Side-chain swaps in a nanobody against UPF0147 protein EU519_00485

Target, the archaeal UPF0147 protein EU519_00485: MDPETQKSIDQSKHLLKQISEDSSVPRNIRRAANEAIAVLENEADSPAARAQNAISMLDEPSQDPNCPNHARTKIWHVSSLLEPIRD

Starting binder, a nanobody (VHH) of 124 residues: DVQLVESGGGLVQPGGSLRLSCAASGRTSSIKVMGWFRQAPGKEREFIGAILWSLGWLYYAVSEKGRFTISRDNSKNTLYLQMNSLRPEDTAVYYCAAMIEIAEDLPEEYYDYWGQGTLVTVSS

Backbone model:
């Protein structure tokens, strides 16, 4: 795997973990963050597939009106790191 | 460098509608987030909403729910603000702004480039 791609995945997982561990974030959004982490860790998929799957998990939470702003910007940051990943 | 130019402002009657445009030029591939702000005379600049440029994900300030719609046209590097059911208190200079690195939040201090603004006046 390209070193920059691995770095983007690692940073994305770090940001998602911060969301999943934040009790001020609603449960459904914390669950989506954990599911996105699991998708990014699925080594059966290519890096691009993992990235797109994680983005799809985050689409609905990113636009949830109950999502706190600090969680929303982390989700947007994760998506910006993952969106450019190509096989 | 990124240049932003707002247009579409003007005089409109209460209850009317107006669509603002923000054309981006220069190093537009570096843009990560675009947002709309407004500033009424004598008041602080107010955040309206933002869009994640790559995916089109939207966020609106709570106070703007239902009347304003943000959209984009990637082929023209243009951000739009559709304003409906306008009221005199919507009178302000409207600004677009661009963020080239996603910050921890969306307030004005995190935006790197700003347009010069377009005046919207809502008056009978």
């Amino acid at each position: 795997m390209d070193p920059e791609t691995q770095k983007s995945i690692d940073q994305s997982k770090h940001l998602l973990k911060q969301i999943s561990e934040d009790s001020s974030v609603p449960r459904n959004i914390r669950r989506a963050a954990n599911e996105a982490i699991a998708v990014l860790e699925n080594e059966a998929d290519s890096p691009a597939a993992r990235a797109q799957n994680a983005i799809s998990m985050l689409d609905e939470p990113s636009q949830d009106p109950n999502c706190p702003n600090h969680a929303r910007t982390k989700i947007w940051h994760v998506s910006s790191l993952l969106e450019p990943i190509r096989d | 460098d990124v240049q932003l130019v707002e247009s579409g402002g003007g005089l409109v009657q209460p209850g009317g509608s107006l669509r603002l445009s923000c054309a981006a030029s220069g190093r537009t591939s570096s843009i990560k987030v675009m947002g709309w702000f407004r500033q009424a005379p004598g008041k602080e600049r107010e955040f309206i909403g933002a869009i994640l440029w790559s995916l089109g994900w939207l966020y609106y300030a709570v106070s703007e729910k239902g009347r304003f719609t943000i959209s984009r046209d990637n082929s023209k590097n243009t951000l739009y603000l559709q304003m409906n059911s306008l009221r005199p208190e919507d009178t302000a200079v409207y600004y677009c702004a661009a963020m080239i690195e996603i910050a921890e939040d969306l307030p004005e201090e995190y935006y790197d480039y700003w347009g010069q603004g377009t005046l919207v006046t809502v008056s009978s």

The site was a helical surface centred on target Trp76, which was surrounded by binder Val33 from CDR1, Ala50, Leu52, Trp57 and Tyr59 from CDR2, and Ile102 from CDR3. Binder Trp57 also lay across target Ile55, Leu58, Asp59, Ser62 and Ser79, while binder Glu104 and Leu106 met target Thr73. Residues are numbered sequentially along each chain, without an antibody scheme.

All structures and binding outcomes here were computed, and none was checked by experiment. Each trial was made from, and compared with, the best design so far, called the parent sequence.

In trial 1, swapping Ser54 to Val gave an about equally good predicted binder. This CDR2 serine only grazed target Glu83, and valine rested against it more fully. A small nonpolar contact with a charged residue probably offered little, and the swap was not kept.

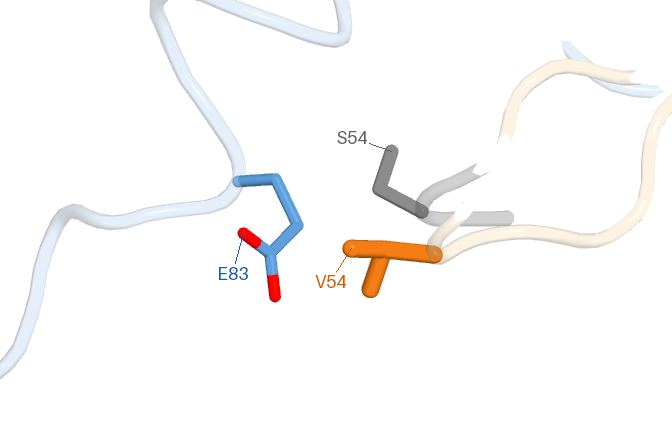
Ser54 to Val beside target Glu83, with the old side chain in gray, the new one in orange and the target in blue. In every panel, a dashed line is a polar contact in that particular model; the text goes by what most predictions agree on, which may be fewer bonds.

In trial 2, Leu52 to Ile was predicted to hinder binding. Leucine had rested on target Trp76, but the variant could not be placed reliably on the target. The two side chains are the same size and differ in where they branch, which suggested that shape mattered here. Leucine stayed.

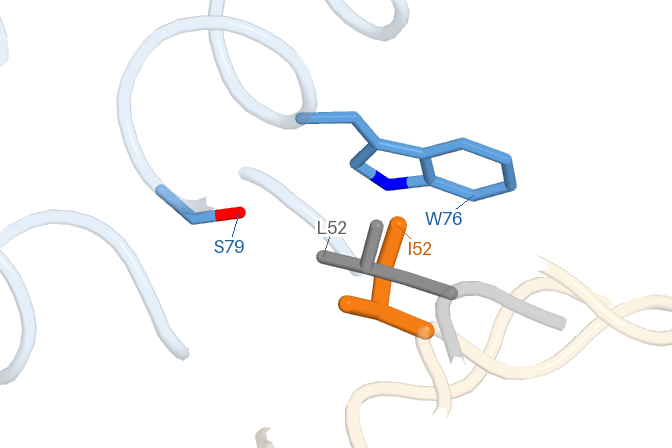
Leu52 to Ile, with target Trp76 and Ser79.

Trial 3 changed Ile102 to Phe, and predicted affinity improved greatly over the parent sequence. Both side chains touched target Trp76 and His77 from CDR3, but phenylalanine also reached target Ser80. Its broad, nonpolar ring probably covered these aromatic neighbours better than isoleucine could. This variant became the parent sequence.

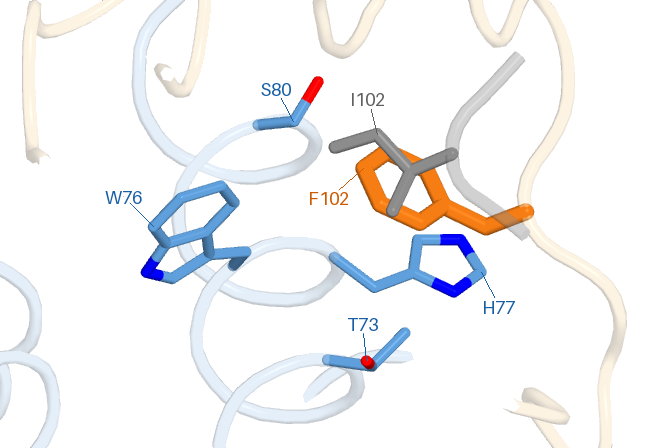
Ile102 to Phe, with target Thr73, Trp76, His77 and Ser80.

Trial 4 was Phe102 to Gln. Computed affinity for the target worsened sharply. Glutamine held on to target His77 but lost Trp76 and Ser80, and a new contact between binder Ser54 and target Glu83 did not compensate. A flexible, polar amide seemed a poor substitute for the ring, and phenylalanine remained.

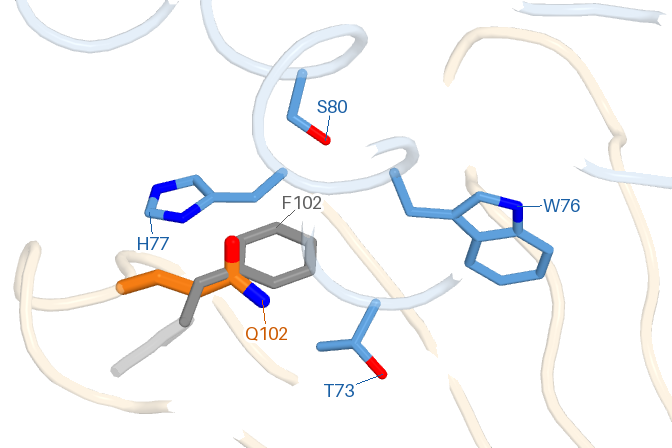
Phe102 to Gln, with target Thr73, Trp76, His77 and Ser80.

In trial 5, swapping Leu52 to Tyr left a far weaker predicted binder and was discarded. Where leucine had met target Trp76, the variant gave no dependable binding arrangement. The long phenol side chain may have been too bulky for a spot shared with several other binder residues.

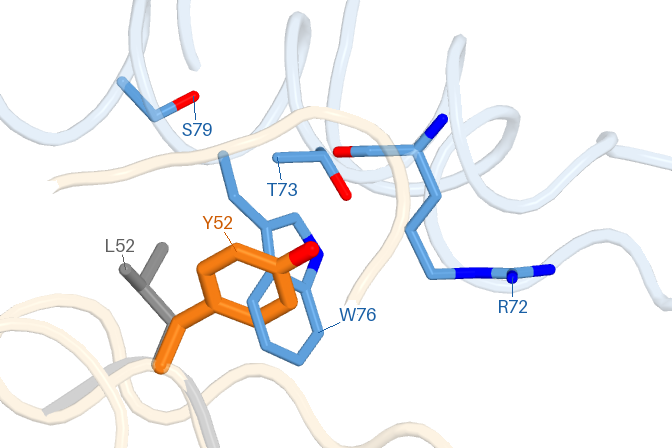
Leu52 to Tyr, overlaid on the earlier design's pose, with target Arg72, Thr73, Trp76 and Ser79.

In trial 6, Tyr59 to Gly helped modelled binding. Tyrosine had hydrogen-bonded to target Asn69 and leaned on target Arg72 and Trp76, whereas glycine only brushed the latter two. Binder Leu55 also lost target Glu83. In exchange, target Gln63 gained a contact with binder Trp57 and a backbone hydrogen bond with binder Leu58, and binder Glu104 reached target Leu15. Removing the ring may have let CDR2 settle closer to the helix. Glycine was carried forward.

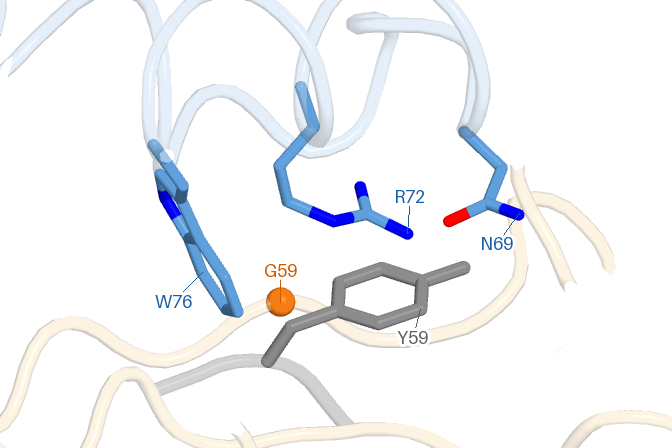
Tyr59 to Gly, with target Asn69, Arg72 and Trp76.

Trial 7 changed binder Leu58 to Asn, and predicted affinity fell far below that of the parent sequence. The backbone hydrogen bond to target Gln63 gave way to glancing contacts. CDR3 also rearranged, gaining contacts through binder Asp105 and Leu106 while losing some through Phe102, Glu104 and Glu108. Asparagine has different backbone preferences from leucine and may have distorted this stretch of CDR2. It was dropped.

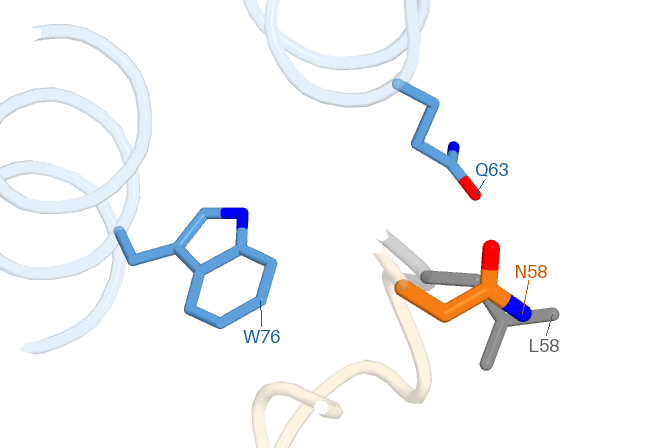
Binder Leu58 to Asn, with target Gln63 and Trp76.

Trial 8 was Ala50 to Tyr. Expected affinity worsened greatly. Alanine's methyl group had sat directly against target Trp76, and no trustworthy complex emerged with tyrosine. There was probably no room for a ring, and alanine stayed.

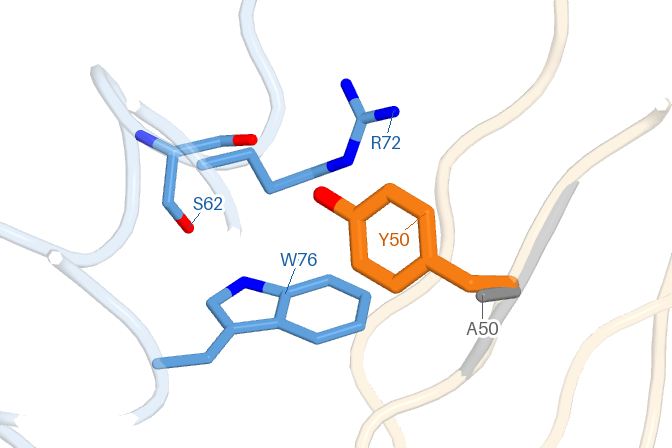
Ala50 to Tyr, overlaid on the earlier design's pose, with target Ser62, Arg72 and Trp76.

In trial 9, swapping binder Leu58 to Thr left predicted binding about as good as before. The backbone hydrogen bond to target Gln63 survived. Since threonine is polar too, the asparagine result seemed to reflect backbone geometry more than polarity. The parent sequence was unchanged.

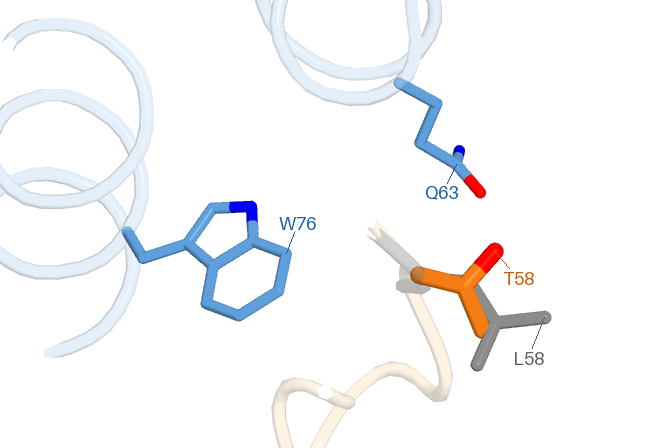
Binder Leu58 to Thr, with target Gln63 and Trp76.

In trial 10, binder Leu58 to Val, Glu104 to Asp and Pro107 to Gly together helped predicted binding. Valine preserved the backbone bond to target Gln63. The shorter aspartate gave up target Leu15 and only skimmed target His70 and Thr73, while position 107 made no lasting contact before or after.

Nearby, binder Ala103 gained a backbone hydrogen bond to target Thr73, binder Asp105 met target His70, and binder Leu106 met target Asn69. Binder Phe102 and Glu108 lost contacts with target Thr73 and His70, respectively. CDR3 appeared to have reseated, although no single swap could be credited. All three were carried forward.

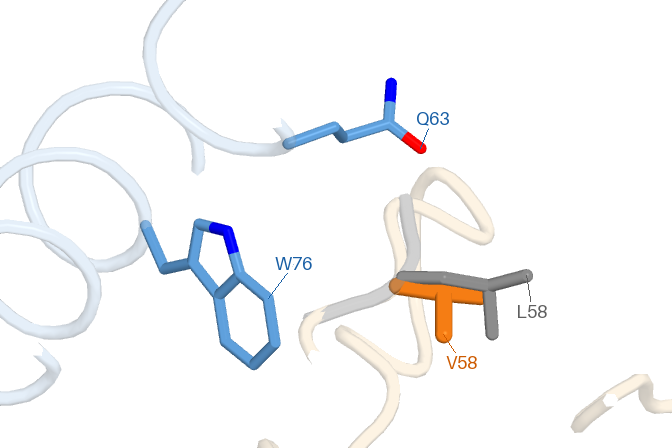
Binder Leu58 to Val, with target Gln63 and Trp76.

Trial 11 changed Asp104 to Tyr, and computed affinity stayed near that of the parent sequence. Tyrosine lay against target His70, which aspartate had scarcely reached. That extra contact apparently added little, and the swap was not adopted.

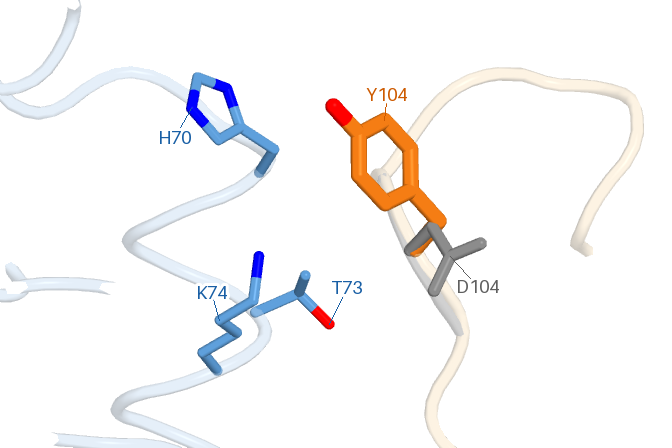
Asp104 to Tyr, with target His70, Thr73 and Lys74.

Trial 12 combined Val33 to Met, Trp57 to Ile and Asp105 to Tyr. Predicted affinity worsened greatly. Methionine still touched target Trp76, but isoleucine kept only target Gln63 and Trp76 from tryptophan's wide footprint, and tyrosine lost aspartate's contacts with target Asn69 and His70. The binder shifted, picking up contacts at target Pro65 and Asn69 while losing the backbone bonds to target Gln63 and Thr73. Loss of the indole ring was a plausible contributor, but the swaps were not separated. None was kept.

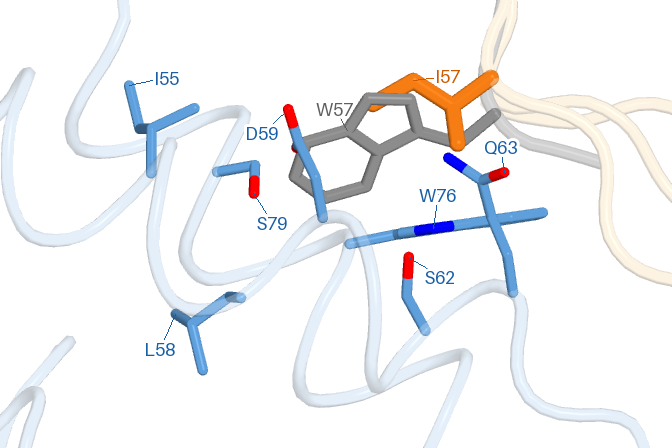
Trp57 to Ile, with target Ile55, Leu58, Asp59, Ser62, Gln63, Trp76 and Ser79.

In trial 13, swapping binder Leu55 to Arg, Val58 to Leu and Phe102 to Ile gave a weaker predicted binder. Arginine turned faint contacts into packing against target Ile55 and a salt bridge with target Glu83. Binder Leu58 made backbone bonds to target Gln63 and Arg72, and binder Asp104 gained one to target Thr73, but isoleucine no longer reached target Ser80. In light of trial 3, losing the phenyl ring probably outweighed the added polar contacts. The parent sequence stood.

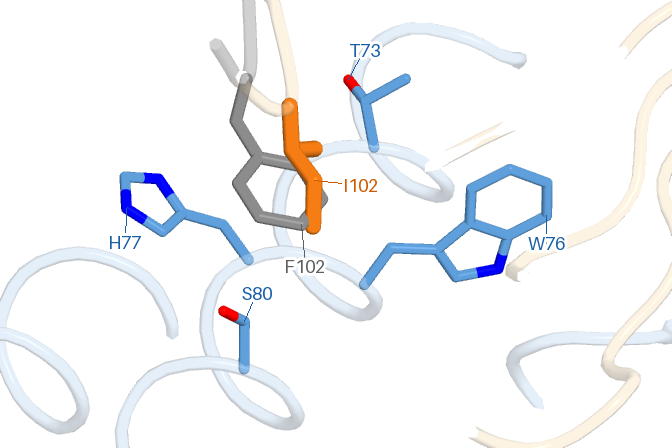
Phe102 to Ile, with target Thr73, Trp76, His77 and Ser80.

In trial 14, Gly59 to Gln hindered modelled binding. Glutamine pressed on target Arg72 and Trp76, which glycine had only brushed, and hydrogen-bonded to the arginine. Binder Leu55 and Asp104 gained contacts too. However, binder Ala50 came off target Trp76, and binder Trp57 lost target Leu58 and Gln63. As with tyrosine, a side chain here seemed to make its own contacts at its neighbours' expense. Glycine remained.

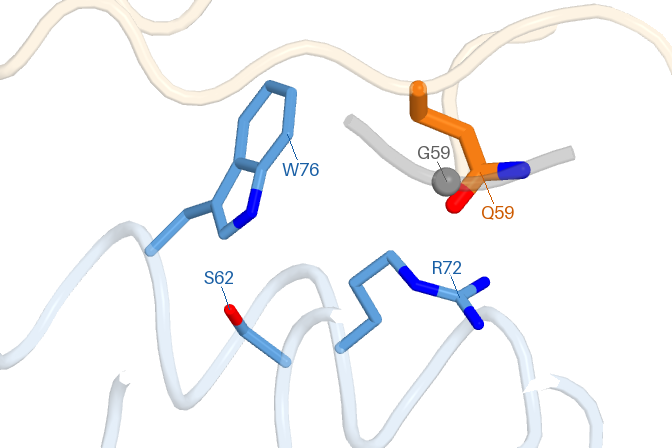
Gly59 to Gln, with target Ser62, Arg72 and Trp76.

Trial 15 changed Leu52 to Asn, and predicted affinity diminished versus the parent sequence. Asparagine kept the contact with target Trp76 and added a hydrogen bond to target Ser79, so the contacts alone did not explain the loss. Taking an amide out of water may have cost more than the bond returned. Leucine was retained.

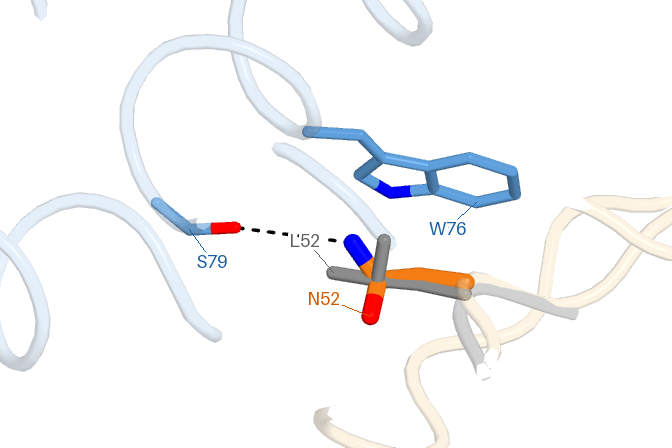
Leu52 to Asn, with target Trp76 and Ser79.

Trial 16 was Trp57 to Tyr. Computed affinity worsened. The smaller ring still met target Asp59, Gln63 and Trp76 but lost target Ile55, Leu58, Ser62 and Ser79, and binder Val58 lost its backbone bond to target Gln63. Spanning this surface appeared to take the full width of an indole, and tryptophan stayed.

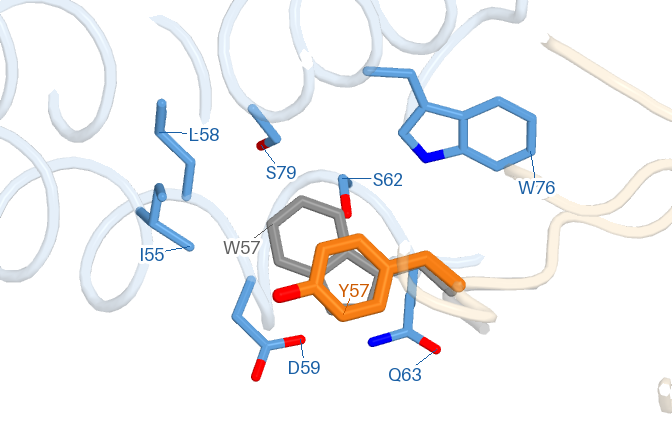
Trp57 to Tyr, with target Ile55, Leu58, Asp59, Ser62, Gln63, Trp76 and Ser79.

In trial 17, swapping Val33 to Thr, Gly59 to Arg and Phe102 to Tyr left a far weaker predicted binder. Threonine still touched target Trp76. Arginine hydrogen-bonded to target Asn69 and lay on target Trp76 and Arg72, bringing two positive charges close together. Tyrosine hydrogen-bonded to target Ser80 but left target Trp76. Binder Ser54 and Leu55 gained contacts, while binder Trp57 and Val58 lost target Gln63 and binder Asp105 lost target His70. Repulsion, crowding and poorer ring packing could each have contributed, and the set was discarded.

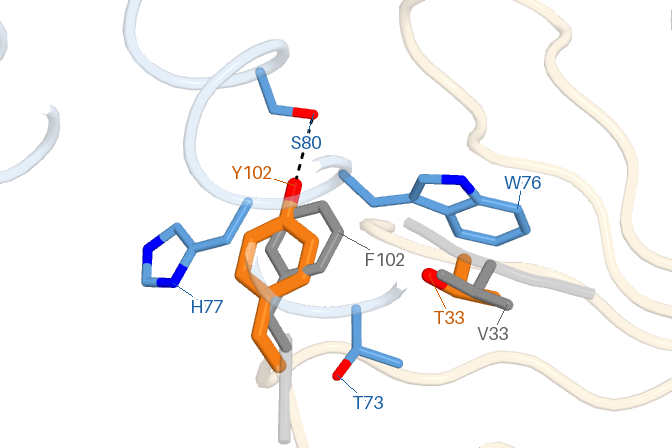
Phe102 to Tyr and Val33 to Thr, with target Thr73, Trp76, His77 and Ser80.

The best design overall came from trial 10: DVQLVESGGGLVQPGGSLRLSCAASGRTSSIKVMGWFRQAPGKEREFIGAILWSLGWVGYAVSEKGRFTISRDNSKNTLYLQMNSLRPEDTAVYYCAAMIEFADDLGEEYYDYWGQGTLVTVSS

It carried binder Leu58 to Val, Tyr59 to Gly, Ile102 to Phe, Glu104 to Asp and Pro107 to Gly. Its interface was modelled with confidence, and it was predicted to bind far better than the starting design.

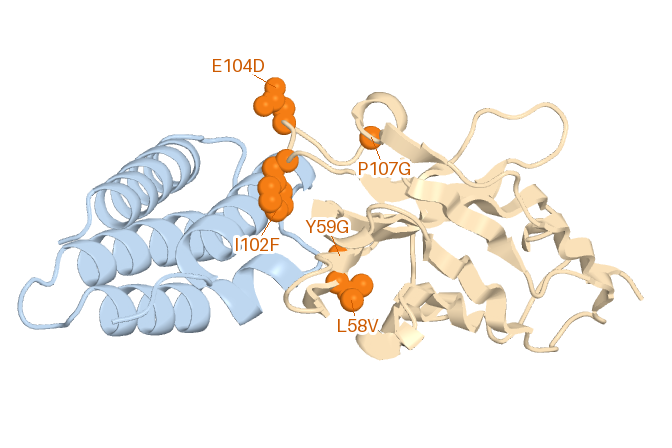
The whole final complex, with the target in pale blue, the binder in pale orange and the side chains that differ from the start as orange spheres.

The predictions favored a binder that enclosed target Trp76 in closely fitted, nonpolar side chains: Val33, Ala50, Leu52, Trp57, Phe102 and Leu106. Among the residues tried, they preferred a small side chain at binder position 50, leucine's shape at 52, the broad indole at 57 and a plain phenyl ring at 102. Around this core, the favored design had glycine at 59, backbone hydrogen bonds from binder positions 58 and 103 to target Gln63 and Thr73, and binder Asp105 against target Asn69 and His70. Leucine, threonine and valine all supported the bond from position 58.

The predictions disfavored tyrosine at binder positions 50 and 52, amide side chains at 52, 58 and 102, a smaller residue at 57, and long side chains at 59. Extra hydrogen bonds or a salt bridge did not improve predicted binding when they came with poorer packing around target Trp76.